The binder covered a largely nonpolar surface on the DUF4131 domain-containing protein from Thermodesulfobacteriales, formed by several strands and their adjoining loops. The effect of every sequence change was judged from how a prediction model scored the interface, so all structures and outcomes here were computed, not measured.

Target sequence: MKKLSLSILFLVLAAGAFWYMKHHGHKAYTVEEVLSQASALNGQRVCVRGTVRKPFSALVAGYFRLEGASGTSLHVITNGAVPQPETKTTVCGTFREAYRLGALSLPVIIVP

Starting binder sequence: SNEYFKEAIEFEVEVDGETVTVKMPLKAFELLPEKGYGDLSEQEIKDIAAKMYKYSKDNGMKVNDVIVIFIAALQQ

This is the structural model for those sequences.
């Protein structure tokens, strides 16, 4: 291969690698960041960092609050597994900005 | 939320030495078999109801709100 052809090949591979890392990079939001971007993140899979509050589990029904540094919380619904209370964790699932819980519409992460 | 409780089965359960009545919506009984829990005994149902009541009491919530969260999780 000529020197110029090898340089072009490197740039193409580097661009592809950067594109892949940007599109497949795992970003963990804070609770506050998710809520500030709620419309844009609605229906998308997100990972969110926070403190576990008031976990509840019965059968395949799991629930807890994920609290951010400001004291603002997300509601988390799981398939039964819940983290230990008062621990810091990262939760990944589908974010819904206005998920209906009875008479309330609340921001929720649904964990598969 | 009150729509679920128009059709409910009442259970008397014991929580922290107190006997309480918990209304379990028929919606929960529709969803449980779909999730593989079609064979729960009456005592197992009462244990779940008692757990939801205790959680609501411990956290200053209405038990009906905890039951709605339970139903929402079953629907997922």

In the 76-residue starting design, helix 3 lay against target Lys54, Phe56, Ser57 and Leu59. Helix 4 and the terminal residue covered target Ala58, Ala61, Tyr63, Tyr99, Leu101, Gly102 and Ile110, while binder Lys35 and Tyr37 reached target Val60. Each step applied a set of replacements to the incumbent, the best design up to that point.

## Step 1: binder positions 4, 26 and 59

With aspartate in place of Tyr4, lysine in place of Leu26 and aspartate in place of Asn59, the design was far inferior by the score. Of the original residues, only Asn59 had a steady contact, a hydrogen bond and packing with target Lys54. The variant could not be placed reliably on the target, leaving the cause open.

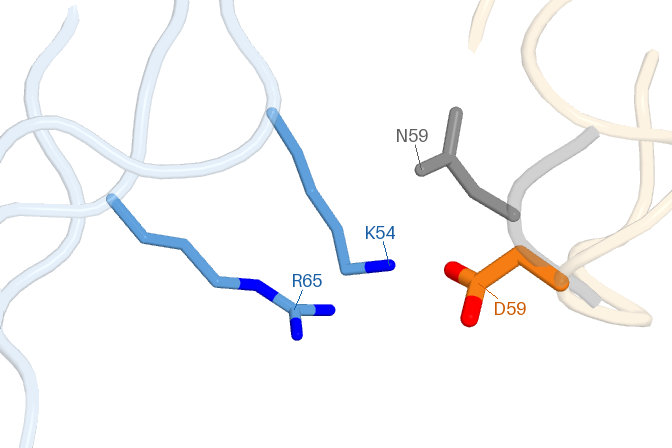
Aspartate in place of Asn59, laid onto the earlier pose near target Lys54 and Arg65, with the old side chain gray, the new one orange and target residues blue. Only one of the repeated predictions is pictured each time, with dashes for its possible hydrogen bonds; the text counts only contacts that most of the models share.

## Step 2: binder positions 35, 51 and 70

Alanine in place of Lys35, arginine in place of Lys51 and tryptophan in place of Phe70 gave a far inferior score. No dependable pose emerged. Lys35 had touched target Val60, Lys51 had engaged target Phe56 and the Ser57 backbone, and Phe70 had covered target Ala58 and Ala61. The larger side chains may have fitted these sites poorly.

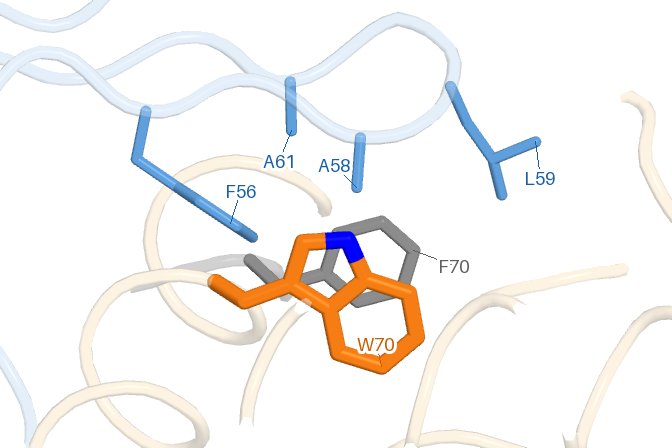
Tryptophan in place of Phe70, with target Phe56, Ala58, Leu59 and Ala61.

## Step 3: binder positions 69, 70 and 76

Tyrosine in place of Ile69, methionine in place of Phe70 and valine in place of Gln76 were together far inferior. The binder's position became uncertain. Ile69 had rested on target Tyr63, and Gln76 had packed against target Ile110 and hydrogen-bonded to Tyr99. Valine has no side-chain group for such a bond, and methionine lacks the flat face of Phe70.

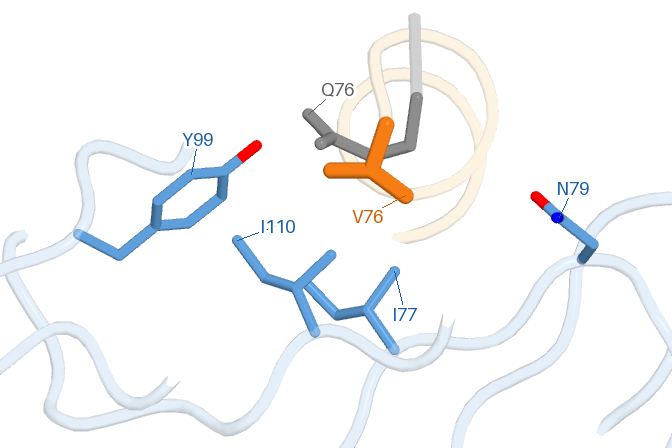
Valine in place of Gln76, with target Ile77, Asn79, Tyr99 and Ile110.

## Step 4: binder positions 32, 44 and 45

Isoleucine in place of Leu32, glutamine in place of Glu44 and leucine in place of Ile45 left the score about level. Ile32 packed against target Leu59, which Leu32 had only grazed, while positions 44 and 45 stayed off the interface. Binder Leu40 and Leu74 gained contact with target Leu59 and Ala61, respectively, and Lys35 left Val60. The added packing brought no net benefit, and the incumbent stayed.

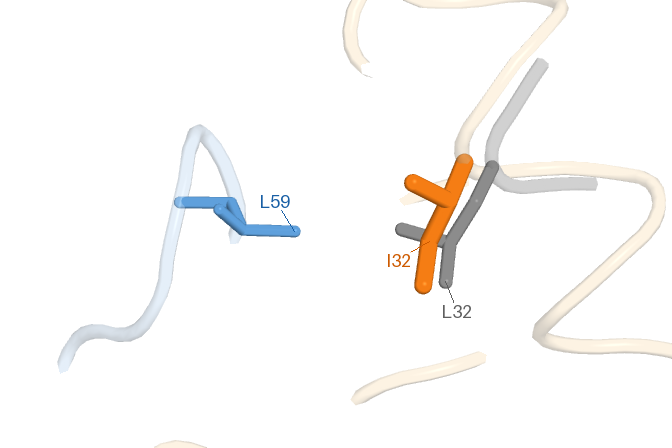
Isoleucine in place of Leu32, beside target Leu59.

## Step 5: binder positions 55, 59 and 76

A variant with proline in place of Tyr55, aspartate in place of Asn59 and leucine in place of Gln76 proved far inferior. It had no reliable pose. Tyr55 had packed against target Lys54 and Phe56 and hydrogen-bonded to the Lys54 backbone. Proline removes that ring and tends to break helices, a plausible cause, though the other replacements also altered contacting residues.

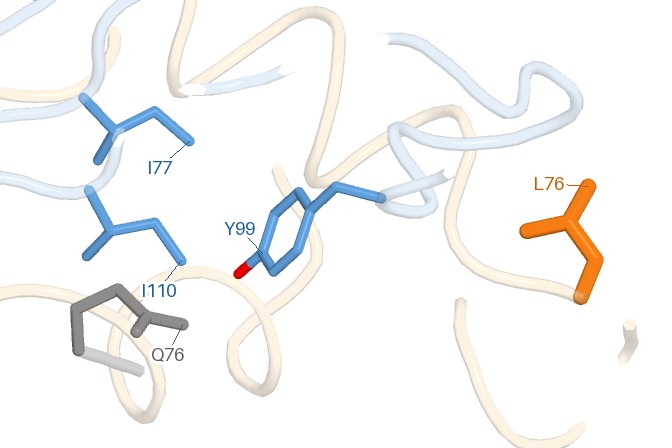
Leucine in place of Gln76, laid onto the earlier pose near target Ile77, Tyr99 and Ile110.

## Step 6: binder positions 51, 55 and 59

Phenylalanine in place of both Lys51 and Tyr55, with glutamine in place of Asn59, was far inferior by the score. The prediction settled on no clear arrangement. Phenylalanine cannot supply the side-chain hydrogen bonds that Lys51 and Tyr55 had made to the target backbone, which suggested that nonpolar bulk alone did not suit this strand edge.

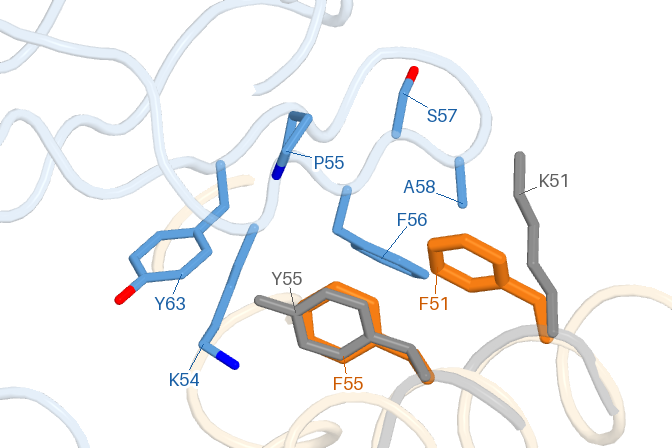
Phenylalanine in place of Lys51 and Tyr55, laid onto the earlier pose near target Lys54, Phe56, Ser57 and Tyr63.

## Step 7: binder positions 8, 33 and 62

Valine in place of Ala8, lysine in place of Pro33 and proline in place of Lys62 produced a far superior score. This variant became the incumbent. None of these positions held a steady target contact before or after, and binder Lys35 lost its contact with target Val60, so the interface did not explain the gain. The binder's own fold may have benefited: valine favors strands, lysine suits a helix better than proline, and proline can stiffen a loop.

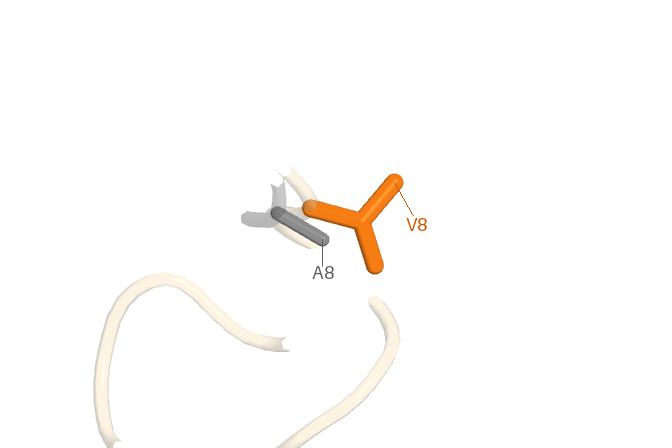
Valine in place of Ala8, with no target residue close enough to be drawn.

## Step 8: binder positions 26, 52 and 59

The score was essentially unchanged with lysine in place of Leu26, leucine in place of Met52 and aspartate in place of Asn59. Position 26 remained off the interface, and Leu52 packed against target Phe56 as methionine had. Asp59 exchanged the contacts with target Lys54 for a salt bridge to Arg65, while binder Phe70 lost target Ala58. Gains and losses may have cancelled, and the incumbent was retained.

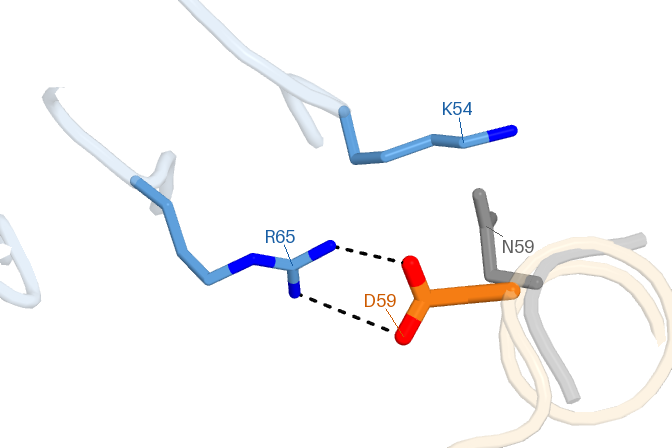
Aspartate in place of Asn59, with target Lys54 and Arg65.

## Step 9: binder positions 48, 59 and 76

Phenylalanine in place of Ile48, glutamate in place of Asn59 and tyrosine in place of Gln76 made the design far inferior. Phe48 still packed against target Leu59, now joined by binder Leu32, and Glu59 formed a salt bridge with target Lys54. Tyr76 lay against target Tyr99 and Ile110 but lacked glutamine's hydrogen bond. With so much contact preserved, the size of the loss was not readily explained.

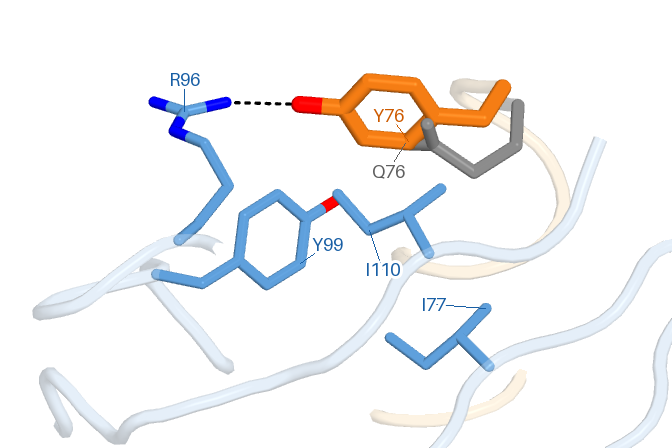
Tyrosine in place of Gln76, with target Ile77, Arg96, Tyr99 and Ile110.

## Step 10: binder positions 68, 70 and 72

Alanine in place of Val68, leucine in place of Phe70 and glycine in place of Ala72 scored as far inferior. Ala68 kept target Leu101 but lost Gly102, and Leu70 scarcely reached target Ala58 and Ala61. Gly72 gained a backbone hydrogen bond to target Tyr99, and binder Tyr4 and Lys35 picked up target Gly102 and Val60. These gains were probably outweighed by thinner packing along helix 4, which glycine may also have destabilized.

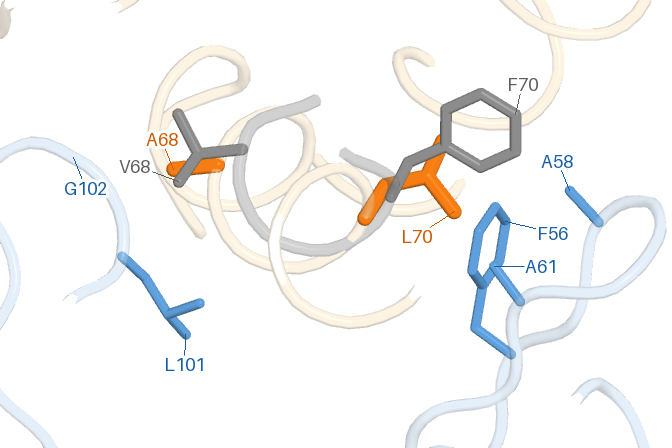
Leucine in place of Phe70 and alanine in place of Val68, with target Ala58, Ala61, Leu101 and Gly102.

## Step 11: binder positions 3, 40 and 70

With proline in place of Glu3, phenylalanine in place of Leu40 and tyrosine in place of Phe70, the result was far inferior. Tyr70 kept the alanine contacts, reached target Phe56 and hydrogen-bonded to the Ala58 backbone. However, position 40 lost its light touch on target Leu59, and binder Gln76 lost its bond to target Tyr99. Pro3 made no steady contact but may have disturbed helix 1.

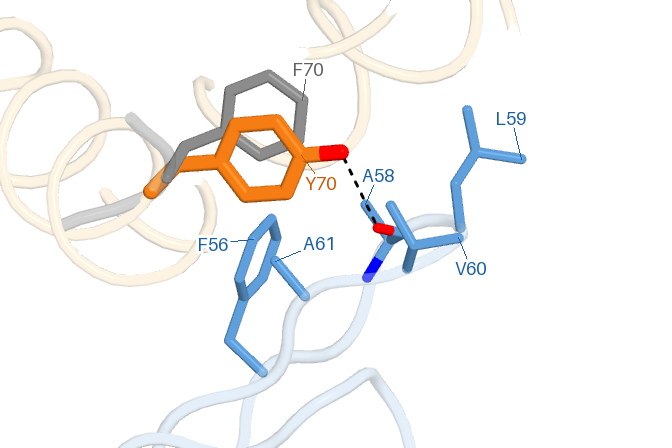
Tyrosine in place of Phe70, with target Phe56, Ala58, Val60 and Ala61.

## Step 12: binder positions 23, 44 and 59

Glutamate in place of Lys23, glutamine in place of Glu44 and aspartate in place of Asn59 were superior by the score. All were carried forward in the new incumbent. Positions 23 and 44 stayed clear of the target. Asp59 gave up the hydrogen bond to target Lys54 but kept the packing and formed a salt bridge with Arg65. Charge pairing was a plausible source of the gain, although aspartate had also appeared in level and far inferior variants.

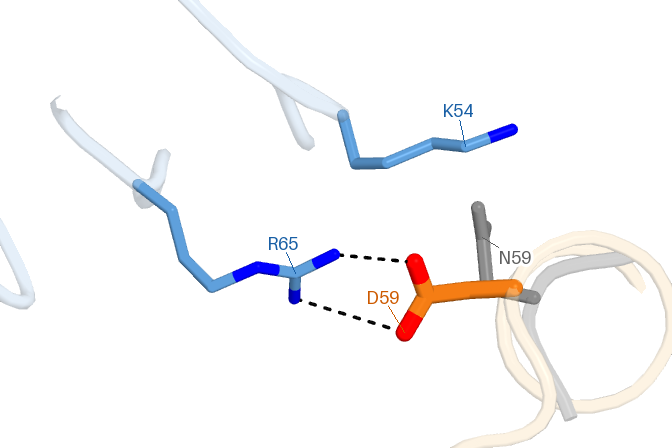
Aspartate in place of Asn59, beside target Lys54 and Arg65.

## Step 13: binder positions 1, 70 and 73

The combination of aspartate in place of Ser1, leucine in place of Phe70 and valine in place of Ala73 was far inferior. Asp1 lost serine's contacts with target Gly102 and Ala103, and Leu70 again only brushed target Ala58 and Ala61. Val73 extended its packing from target Ala61 to Ile77 and Asn79, which apparently did not compensate.

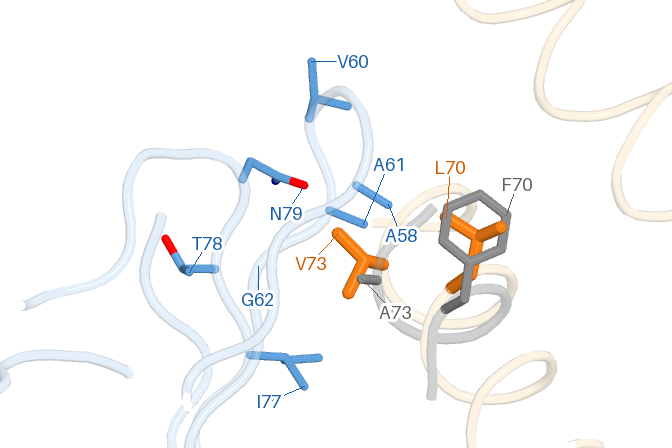
Valine in place of Ala73 and leucine in place of Phe70, with target Ala58, Ala61, Ile77 and Asn79.

## Step 14: binder positions 4, 68 and 70

Asparagine in place of Tyr4, leucine in place of Val68 and tryptophan in place of Phe70 yielded an inferior score. Position 4 remained off the interface. Trp70 kept both target alanines and hydrogen-bonded to the Ala58 backbone. Residue 68 shifted from target Leu101 to Gly102, which binder Ser1 no longer touched. Losing the nonpolar Leu101 contact may have cost more than the new bond returned.

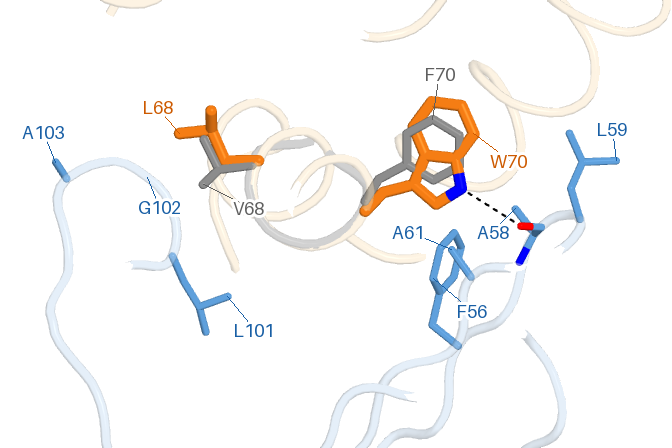
Tryptophan in place of Phe70 and leucine in place of Val68, with target Ala58, Ala61, Leu101 and Gly102.

## Step 15: binder positions 8, 59 and 68

By the score, alanine in place of Val8, asparagine in place of Asp59 and serine in place of Val68 were inferior. Asn59 still packed against target Lys54, but the Arg65 salt bridge disappeared. Small, polar Ser68 only skimmed target Leu101 and Gly102, and binder Ser1 lost Gly102. These losses, or a fold effect from the noncontacting Ala8, could account for the decline.

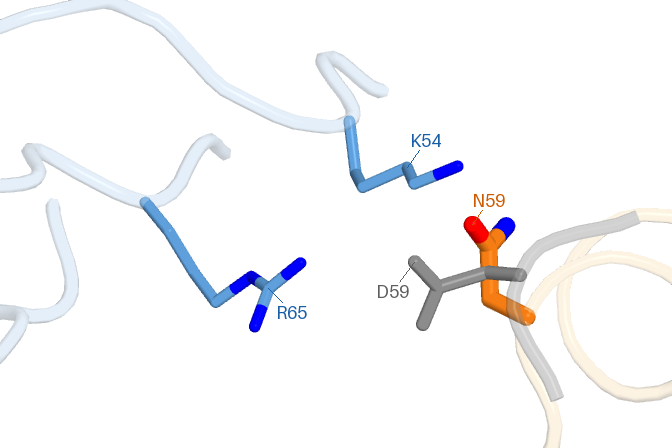
Asparagine in place of Asp59, with target Lys54 and Arg65.

## Step 16: binder positions 52, 56 and 59

Isoleucine in place of both Met52 and Ser56, with asparagine in place of Asp59, gave a far inferior design. No trustworthy pose was obtained. Met52 had packed against target Phe56, whereas binder Ser56 had no steady contact. Beyond removal of the charge that paired with target Arg65, the beta-branched isoleucines may have strained helix 3.

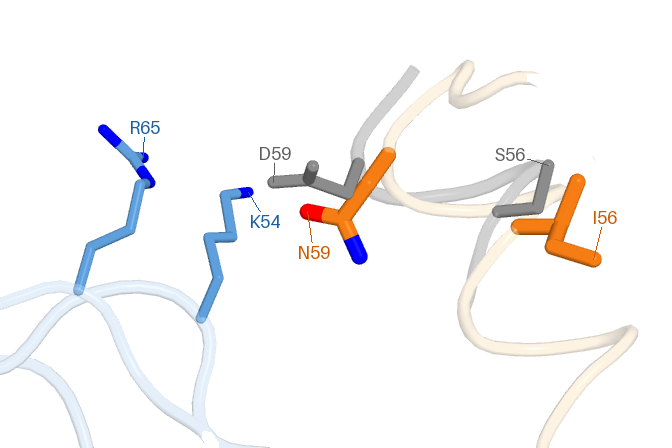
Asparagine in place of Asp59 and isoleucine in place of Ser56, with target Lys54 and Arg65.

## Step 17: binder positions 69, 70 and 76

Leucine in place of Ile69, histidine in place of Phe70 and isoleucine in place of Gln76 were far inferior to the incumbent. The model could not position this binder with confidence. The replacements altered the residues covering target Tyr63, Ala58, Ala61 and Ile110. Histidine, smaller and more polar than phenylalanine, was probably a poor partner for the alanines.

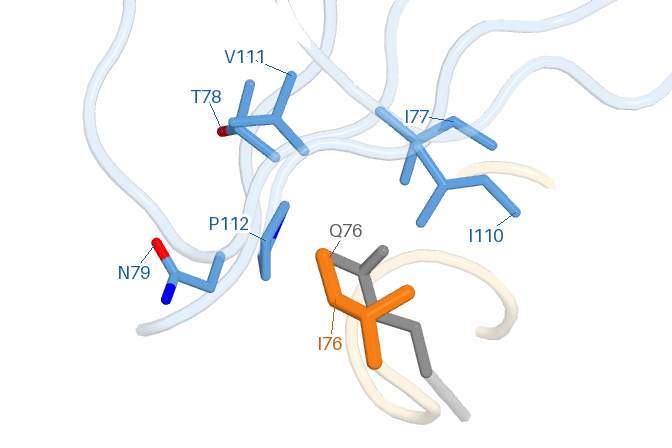
Isoleucine in place of Gln76, with target Ile77, Asn79, Ile110 and Pro112.

## Step 18: binder positions 37, 68 and 74

With lysine in place of Tyr37, isoleucine in place of Val68 and tryptophan in place of Leu74, the score was inferior. Lys37 lost the ring's packing against target Leu59 and Val60, while Ile68 kept target Leu101. Unlike Leu74, which had just touched target Val60, Trp74 packed against Ala61 and hydrogen-bonded to the Ala58 backbone. Binder Ala73 lost target Ala61 and Lys51 lost its bond to target Ser57, suggesting that the added bulk displaced existing contacts.

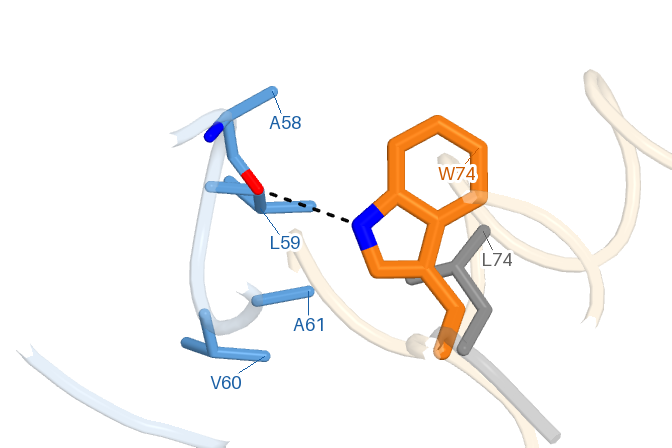
Tryptophan in place of Leu74, with target Ala58, Leu59, Val60 and Ala61.

## Final design and interface preferences

The best design came from step 12. It carried Val8, Lys33 and Pro62 from step 7, together with Glu23, Gln44 and Asp59. It was far superior to the start by the score, with a confidently predicted interface.

Final binder sequence: SNEYFKEVIEFEVEVDGETVTVEMPLKAFELLKEKGYGDLSEQQIKDIAAKMYKYSKDDGMPVNDVIVIFIAALQQ

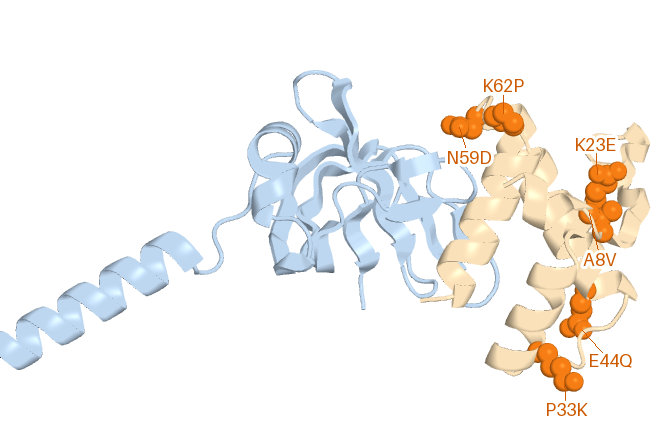
The final complex, with the target pale blue, the binder pale orange and side chains that differ from the start as orange spheres.

Because replacements always came in groups, preferences at individual positions remained inferences. On helix 3, the predictions favored Lys51 and Tyr55, which combined packing on target Phe56 with hydrogen bonds to the target backbone. Methionine, or apparently leucine, suited position 52, and aspartate at 59 could pair with target Arg65. Binder Tyr37 and Ile48 gave nonpolar cover to target Leu59, with Tyr37 also reaching Val60.

On helix 4, the predictions favored closely fitted nonpolar side chains: Val68 on target Leu101, Ile69 on Tyr63, Phe70 over Ala58 and Ala61, and a small Ala73 beside Ala61. At the chain ends, Ser1 met target Gly102 and Ala103, and Gln76 met target Ile110.

The predictions argued against replacing binder Val68, Phe70 or Gln76, since every variant that did so was inferior. They also disfavored stripping hydrogen-bonding groups from positions 51 and 55, and adding bulk merely to gain contacts. The largest predicted gain came from replacements outside the interface, consistent with a preference for a binder whose fold holds its contact residues in place.